# Mutating a nanobody against a DUF2789 protein

The target is a DUF2789 domain-containing protein from Pseudomonadota, and the sequence used here may be a single domain of it. Its binding site spans helices and adjoining loops, mixing nonpolar side chains with many acidic ones and a few arginines.

Target sequence: MDTSPHNFAALFKQLGLPNSHQEIDAFLAAHRLADGQALADAPFWNAAQAEFLREALEEDSDWAEEVDELACRLSR

Starting binder, a 121-residue nanobody (VHH): EVQLVESGGGLVKPGGSLRLSCAASGFTFSTYRMAWFRQAPGKEREFVSAISTSGKIRYVDSVKGRFTISRDNAKNSLYLQMNSLRAEDTAVYYCAAHDISPSRPPRRQYWGQGTLVTVSS

This is the structural model for those sequences.
């Protein structure tokens, strides 16, 4: 089964962020998690974004795979 | 001290199988969402599979039907059974742990050092 409706660009759109390939790359280059910092606790999210990210993992939502990938990309 | 230690990597021919293990210590394993990621040379790390605290499982499309994730909370271990391996599965495989407990702010996440899987033909 393909998770296309929940791909990485769709995640950024869900977060209310620019979601072109170039814009996603720019975001990933501009932000990173501190060592061991949980994704939802990062200071660059607004409250709604942080809650969405936290709930996606806590509830194991259809977004959980893309949120895991986002955390990975920001943990460089 | 928190540790995630991957093992089970190696050299295997296409069509072969490997079983990866991740031994966890220093945290309450049963309350963490566990995942496998991989990084091929010259590429960014990509999601492979995850298993929630309730046992709900996710896979990236390219491995569905070939890879099986499992966890054993009594042994604090995460596994990835990889069957029908292909050259494109060659990568360093990383174990990851995400604390999703609402009662433990700040929540932590951890990464292992990786284990190399090489599928050569």
């Amino acid at each position: 089964m393909d998770t296309s409706p929940h791909n990485f660009a769709a995640l950024f759109k869900q977060l209310g962020l620019p979601n072109s390939h170039q814009e996603i790359d720019a975001f990933l280059a501009a932000h990173r998690l501190a060592d061991g910092q949980a994704l939802a606790d990062a200071p660059f999210w607004n409250a709604a974004q942080a809650e969405f990210l936290r709930e996606a993992l806590e509830e194991d939502s259809d977004w959980a795979e893309e949120v895991d990938e986002l955390a990975c990309r920001l943990s460089r | 001290e928190v540790q995630l230690v991957e093992s089970g990597g190696g050299l295997v021919k296409p069509g072969g199988s490997l079983r990866l293990s991740c031994a966890a210590s220093g945290f309450t394993f049963s309350t963490y969402r566990m995942a496998w990621f991989r990084q091929a040379p010259g590429k960014e790390r990509e999601f492979v599979s995850a298993i929630s605290t309730s046992g709900k499982i996710r896979y990236v499309d390219s491995v569905k039907g070939r890879f099986t994730i499992s966890r054993d909370n009594a042994k604090n271990s995460l596994y990835l059974q990889m069957n029908s391996l292909r050259a494109e599965d060659t990568a360093v495989y990383y174990c990851a742990a995400h604390d999703i407990s609402p009662s433990r702010p700040p929540r932590r996440q951890y990464w292992g050092q990786g284990t190399l899987v090489t599928v050569s033909s």

Residues are numbered sequentially along each chain, without an antibody numbering scheme. All structures and binding outcomes come from computed models, and none is measured.

## 1. Pro105Arg

Pro105 sits in the binder's CDR3 loop. The starting design has no reliable modelled pose, so the proline's contacts are unknown. Pro105Arg goes down as a predicted improvement on the starting design and is carried forward.

Arg105 makes no consistent contact with the target, so the contacts do not explain the gain. One possibility is that removing proline's backbone constraint lets CDR3 take a more suitable shape.

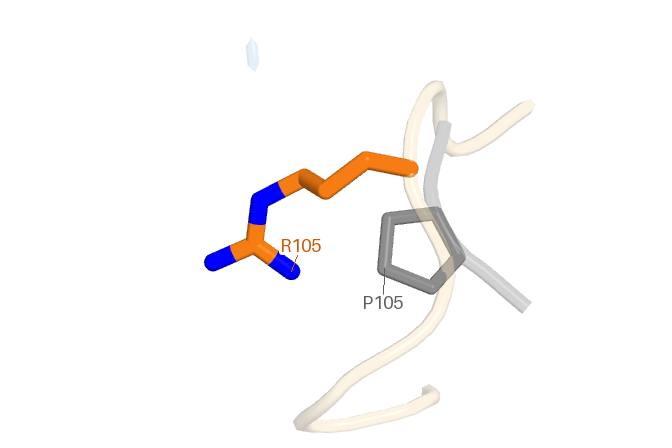
Pro105Arg, with the old side chain gray and the new one orange; target residues, blue in close-ups, are too distant to appear here. Only one of the repeated predictions is pictured each time, with dashes for its possible hydrogen bonds; the description keeps to bonds found in a majority of the models.

## 2. Ile100Val

Ile100, in CDR3, rests against target Leu57 and Glu58, and its backbone hydrogen-bonds to target Arg54. Our model estimates that Ile100Val greatly boosts binding, making this mutant the best design so far.

Val100 keeps the same contacts, while binder Lys56 gains a hydrogen bond to the backbone of target Glu59. Valine is also branched and nonpolar but one carbon smaller, which may let the binder settle more comfortably against this helix.

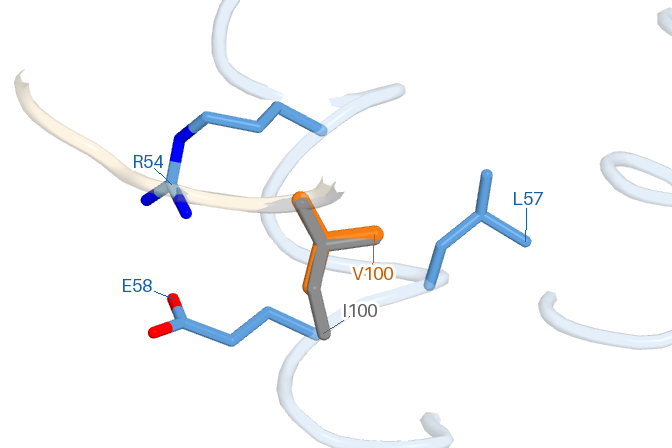
Ile100Val beside target Arg54, Leu57 and Glu58.

## 3. Arg108Phe

Arg108 of CDR3 hydrogen-bonds to the target backbone at Asp35 and Gly36 and lies against that glycine. If Arg108Phe is made, the binder is expected to bind far worse, so Arg108 stays.

The mutant cannot be placed on the target with confidence. A bulky, rigid aromatic ring may be hard to accommodate beside the polar backbone of this target loop.

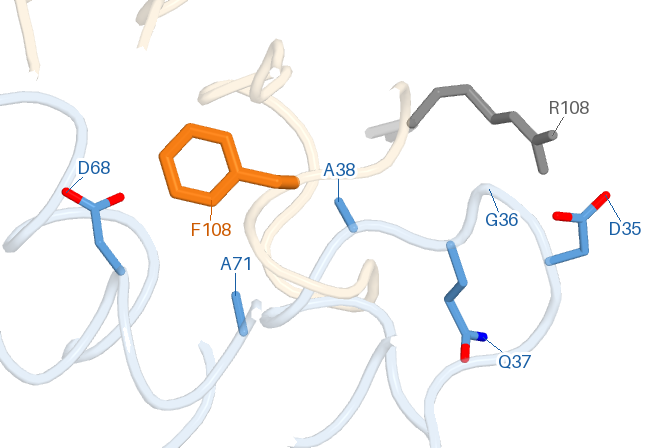
Arg108Phe overlaid on the earlier design's pose, with target residues including Asp35, Gly36, Gln37 and Ala38.

## 4. Val100Asp

Binder Val100 touches target Leu57 and Glu58 and hydrogen-bonds through its backbone to target Arg54. Introduced into the binder, Val100Asp gives a predicted affinity that is severely compromised, and valine is retained.

No dependable pose emerges. Aspartate would put a negative charge against a nonpolar leucine and next to an acidic glutamate, a likely mismatch with both.

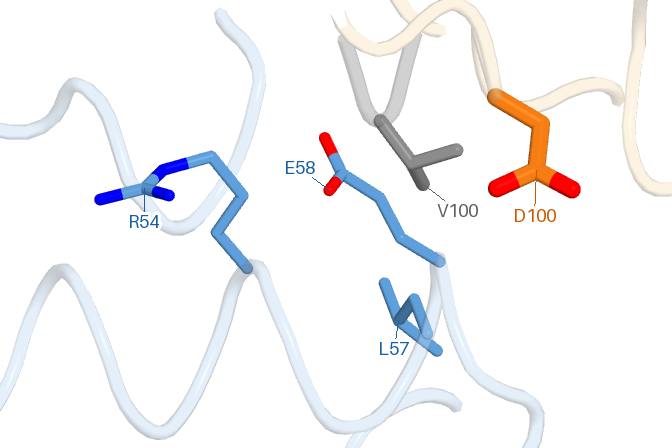
Val100Asp with target Arg54, Leu57 and Glu58.

## 5. His98Gly

His98, in CDR3, nestles among target Ala38, Leu39 and Leu57 and hydrogen-bonds to the Leu39 backbone. For His98Gly, the computed binding verdict is strongly unfavorable, and the mutation is dropped.

The binder's position becomes uncertain. Glycine has no side chain to supply either the packing or the hydrogen bond, and its flexibility may also loosen the loop.

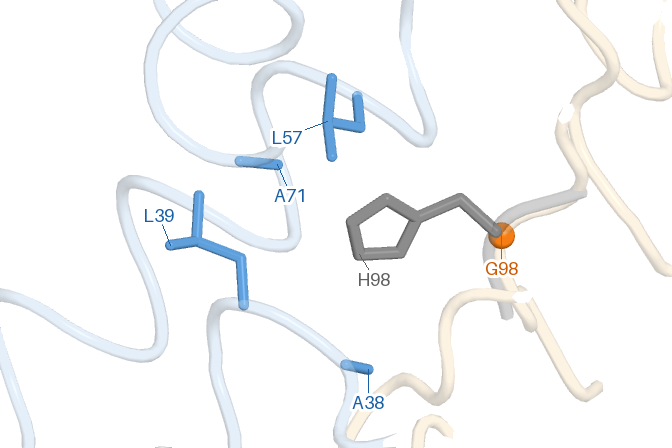
His98Gly overlaid on the earlier design's pose, with target Ala38, Leu39, Leu57 and Ala71.

## 6. His98Ile

Isoleucine replaces binder His98, whose ring contacts target Ala38, Leu39 and Leu57 and hydrogen-bonds to the Leu39 backbone. With His98Ile, the modelled affinity falls sharply, so histidine remains.

The model finds no convincing arrangement for the complex. Isoleucine offers nonpolar bulk, but its side chain is branched and cannot hydrogen-bond, suggesting that this spot needs histidine's flat shape, its polarity or both.

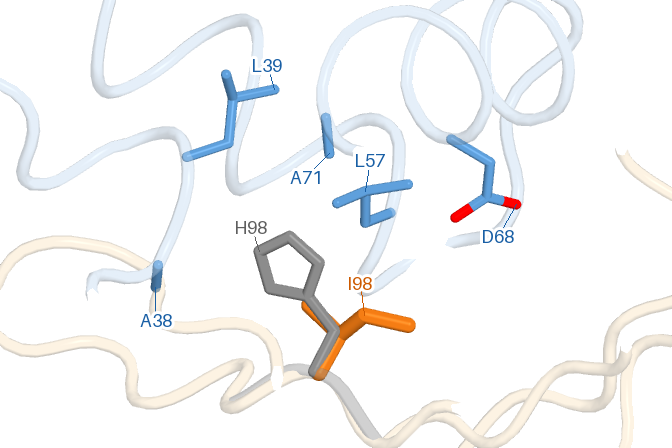
His98Ile placed on the earlier design's pose, with target Ala38, Leu39, Leu57, Asp68 and Ala71.

## 7. Arg107Phe

Arg107 of CDR3 forms a salt bridge with target Asp41 and lies against both that residue and the like-charged target Arg54. Its backbone hydrogen-bonds to Asp41 and to the backbone of target Ala38. Arg107Phe goes down as a large predicted regression from the best design so far and is set aside.

No trustworthy pose is found. Phenylalanine removes any repulsion from Arg54, but losing the salt bridge probably costs more.

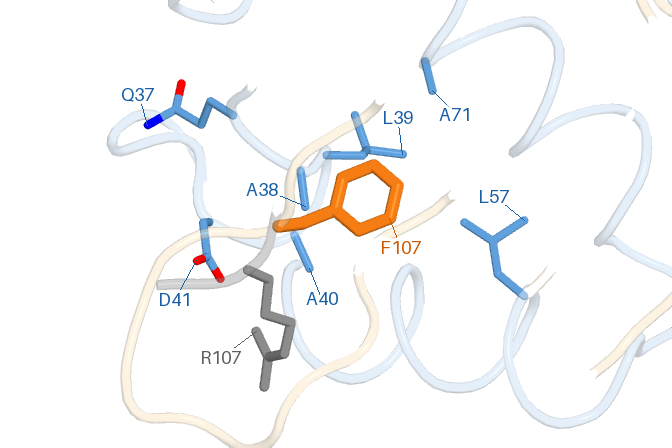
Arg107Phe overlaid on the earlier design's pose, with target residues including Ala38, Ala40 and Asp41.

## 8. Arg107Lys

Lysine keeps the positive charge of binder Arg107, which pairs with target Asp41 and also contacts target Ala38 and Arg54. Our model estimates that Arg107Lys greatly diminishes binding, so arginine is kept.

The mutant has no well-defined placement. Charge alone appears insufficient: arginine's flat guanidinium group offers a reach and hydrogen-bonding geometry that lysine's amine may not reproduce.

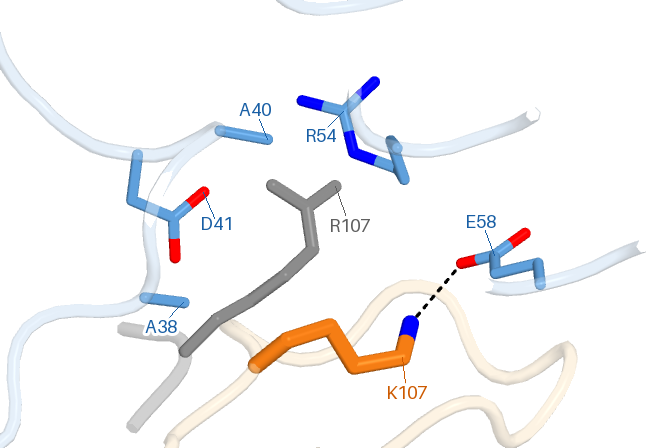
Arg107Lys with target Ala38, Ala40, Asp41, Arg54 and Glu58.

## 9. His98Thr

A small polar side chain replaces binder His98, the hydrogen-bond partner of target Leu39 and neighbor of target Ala38 and Leu57. If His98Thr is made, the binder is predicted to bind much worse, and the mutation is not kept.

Thr98 only grazes Ala38 and Leu57. Binder Gln109 also loses contacts with target Gln37, Ala38 and Ser75, although binder Glu44 now leans on target Arg73. Threonine seems too short to stand in for the ring, and the disturbance appears to spread along CDR3.

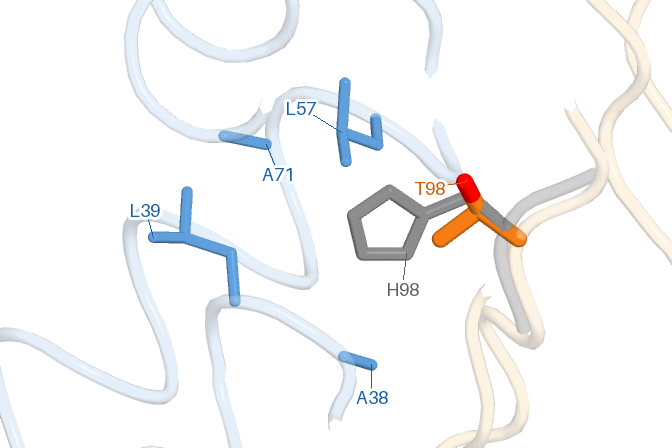
His98Thr beside target Ala38, Leu39, Leu57 and Ala71.

## 10. Arg33Thr

Arg33, in the binder's CDR1, forms salt bridges with target Asp60 and Asp68. It also rests on target Leu57 and hydrogen-bonds to its backbone. Introduced into the binder, Arg33Thr leaves the computed affinity badly compromised, so Arg33 stays.

The complex cannot be modelled with confidence. Threonine is short and neutral, and presumably cannot span these acidic residues.

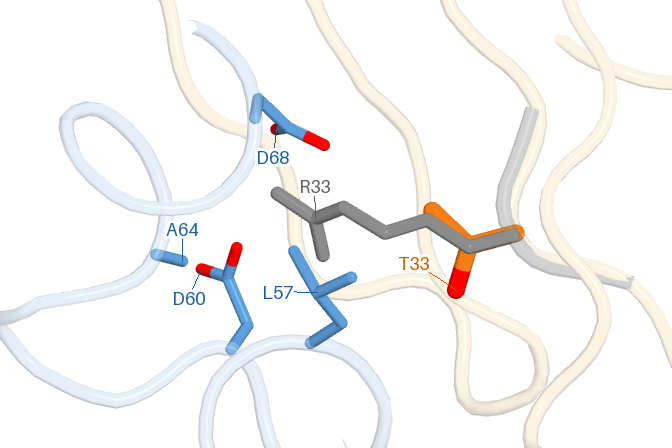
Arg33Thr overlaid on the earlier design's pose, with target Leu57, Asp60, Ala64 and Asp68.

## 11. Arg33Ile

Nonpolar isoleucine replaces binder Arg33, which links target Leu57, Asp60 and Asp68. For Arg33Ile, the predicted binding verdict is highly unfavorable, and the best design so far is unchanged.

The binder adopts a different pose, with Ile33 against Asp68. Isoleucine cannot pair with that charge, and the shift suggests that arginine's interactions help set the binder's orientation.

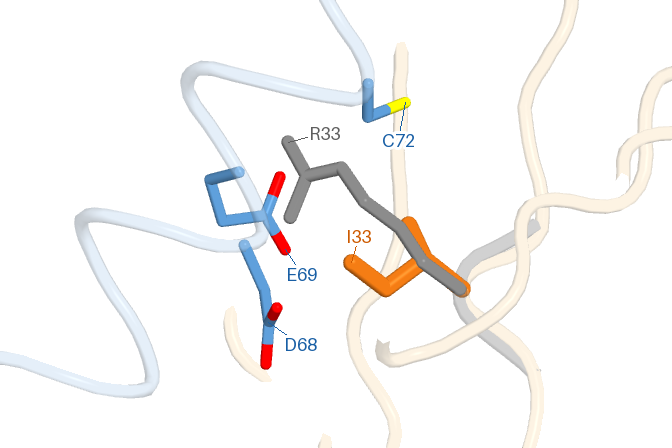
Arg33Ile with the earlier binder overlaid on the mutant's pose, beside target Asp68, Glu69 and Cys72.

## 12. Arg108Ser

Serine replaces CDR3's Arg108, which lies on target Gly36 and hydrogen-bonds to the target backbone at Asp35 and Gly36. With Arg108Ser, the predicted affinity rises, and this mutant becomes the best design so far.

Ser108 merely brushes target Gly36 and Ala38, so its contacts do not account for the gain. Arginine's hydrogen bonds appear dispensable. Taken with Arg108Phe, this suggests that a small polar residue fits beside the target loop more easily than a large one.

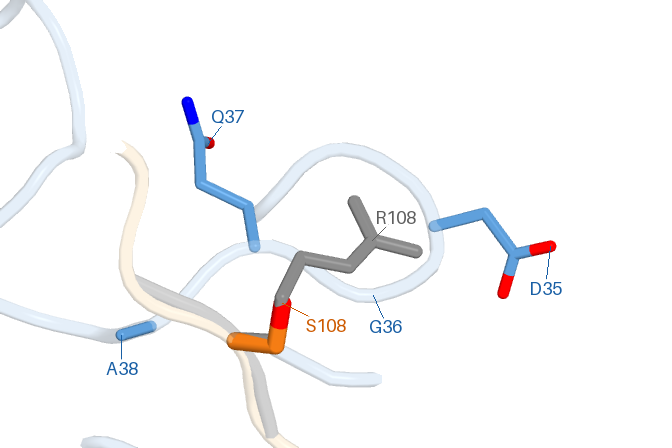
Arg108Ser with target Asp35, Gly36, Gln37 and Ala38.

## 13. Gln109Trp

Gln109 of CDR3 hydrogen-bonds to target Ser75 and the backbone of target Gln37, and sits against target Ala38. Its own backbone bonds to that of target Gly36. Gln109Trp goes down as a major computed regression from the best design so far and is discarded.

Trp109 keeps the Gly36 bond and touches target Ala71, but loses glutamine's other contacts. Elsewhere, binder Pro102 meets target Arg54, while binder Arg58 parts from target Glu65. The large ring probably cannot replace a slender amide that bridges polar groups.

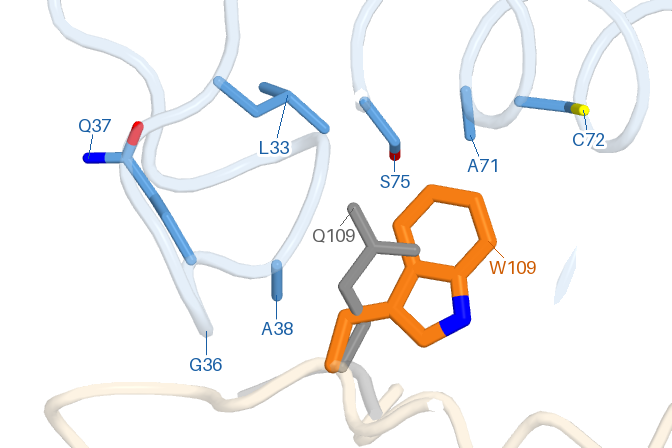
Gln109Trp among target residues including Gly36, Gln37, Ala38, Ala71 and Ser75.

## 14. His98Arg

A long, charged side chain replaces binder His98, which fits against target Ala38, Leu39 and Leu57. Our model estimates that His98Arg diminishes binding by a wide margin, so histidine stays.

Arg98 reaches instead to target Asp68, forming a salt bridge and a hydrogen bond to its backbone. Binder Ser52 and Lys56 gain contacts with target Asp60, and binder Arg58 pairs with target Asp62 while leaving target Glu65. Binder Arg33 and Lys56 lose their hydrogen bonds to target Leu57 and Glu59, respectively. The new charge pairs apparently do not make up for vacating histidine's niche.

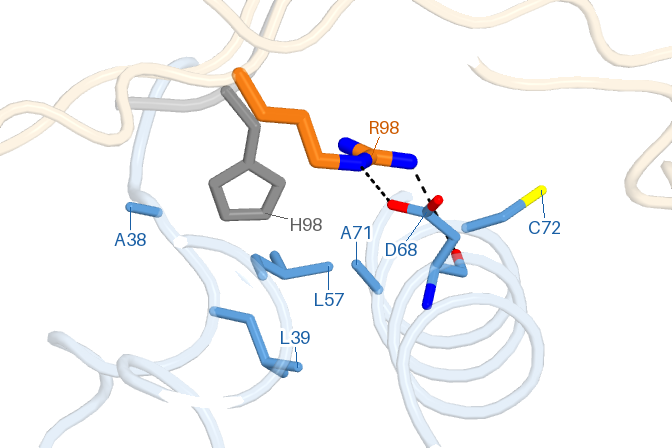
His98Arg with target residues including Ala38, Leu39, Leu57 and Asp68.

## 15. Arg107Lys

In the best design so far, now carrying Ser108, Arg107 forms a salt bridge with target Asp41, lies beside target Arg54 and bonds backbone to backbone with target Ala38. If Arg107Lys is made here, the binder is expected to bind far worse, and arginine is retained.

As in mutant 8, no reliable pose results. The apparent need for arginine's geometry holds with either arginine or serine next door.

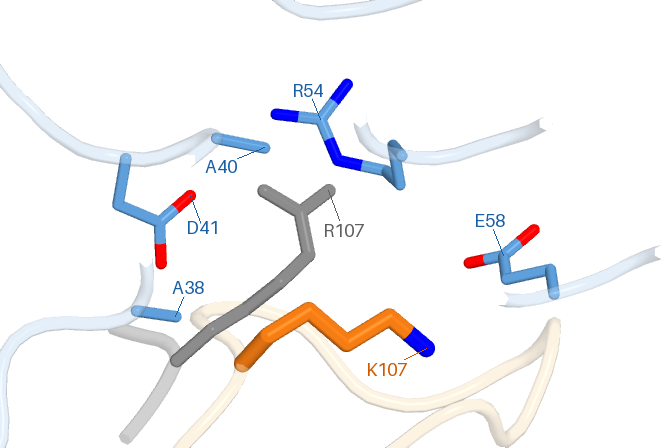
Arg107Lys beside target Ala38, Ala40, Asp41, Arg54 and Glu58.

## 16. Pro106Asn

Pro106, in CDR3, makes only glancing contact with target Asp41. Introduced into the binder, Pro106Asn gives a modelled affinity that is heavily compromised, so proline is kept.

Asn106 touches Asp41 just as lightly, and the changes lie elsewhere. Binder Arg33 loses its hold on target Leu57, and binder Lys56 its hydrogen bond to target Glu59, while binder Ser52 engages target Asp60. Proline's rigidity may hold CDR3 in a shape that seats the other loops.

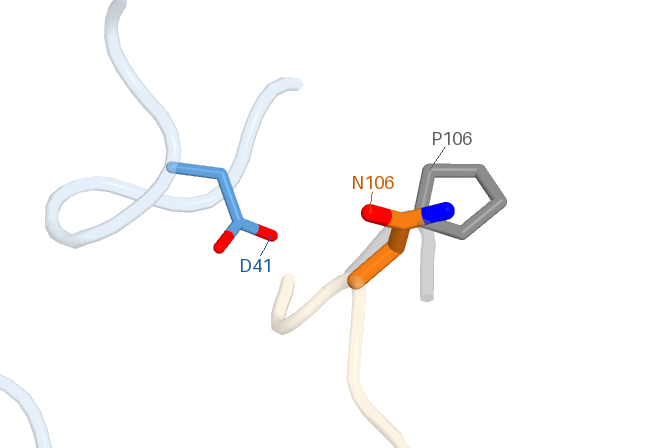
Pro106Asn beside target Asp41.

## 17. Arg33Asn

A neutral amide replaces binder Arg33, which pairs with target Asp60 and Asp68 and contacts target Leu57. For Arg33Asn, the predicted binding verdict is very unfavorable, and the mutation is left out.

The model settles on no clear pose. Asparagine can hydrogen-bond but, like threonine and isoleucine, lacks the length and positive charge that this acidic patch seems to require.

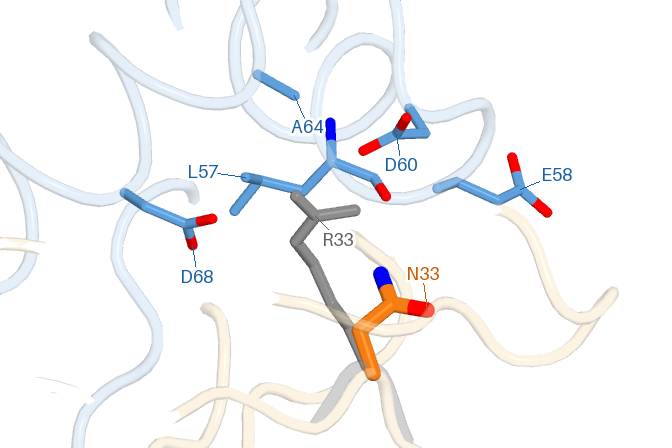
Arg33Asn overlaid on the earlier design's pose, with target Leu57, Glu58, Asp60, Ala64 and Asp68.

## The final design and the target's preferences

The best design overall is mutant 12, which combines Pro105Arg, Ile100Val and Arg108Ser. It is predicted to bind far better than the starting design, and its interface is modelled with confidence.

Final sequence: EVQLVESGGGLVKPGGSLRLSCAASGFTFSTYRMAWFRQAPGKEREFVSAISTSGKIRYVDSVKGRFTISRDNAKNSLYLQMNSLRAEDTAVYYCAAHDVSPSRRPRSQYWGQGTLVTVSS

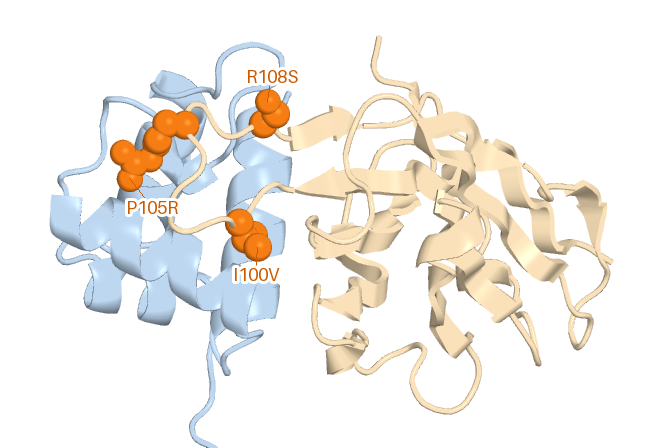
The whole final complex, with the target pale blue, the binder pale orange and side chains that differ from the start as orange spheres.

The predictions favor arginine at binder position 33, facing target Asp60 and Asp68, and at 107, facing target Asp41. They favor histidine at binder position 98 to combine packing with a hydrogen bond to target Leu39, compact valine at 100 against target Leu57 and Glu58, and glutamine at 109 between target Gln37 and Ser75.

In the final model, framework residues Phe37, Glu44, Arg45, Phe47 and Trp111 cover the target's helical stretch from Glu65 to Ser75, while CDR2's Lys56 and Arg58 engage the region around target Asp60. These binder positions are not varied, so their preferences remain untested.

Binder positions with little direct contact also matter, perhaps through loop shape: the predictions prefer arginine at 105, proline at 106 and serine at 108. They argue against the aromatic residues tried at 107, 108 and 109, a negative charge at 100, shorter neutral side chains at 33, every tested replacement for His98, and even the conservative exchange of Arg107 for lysine.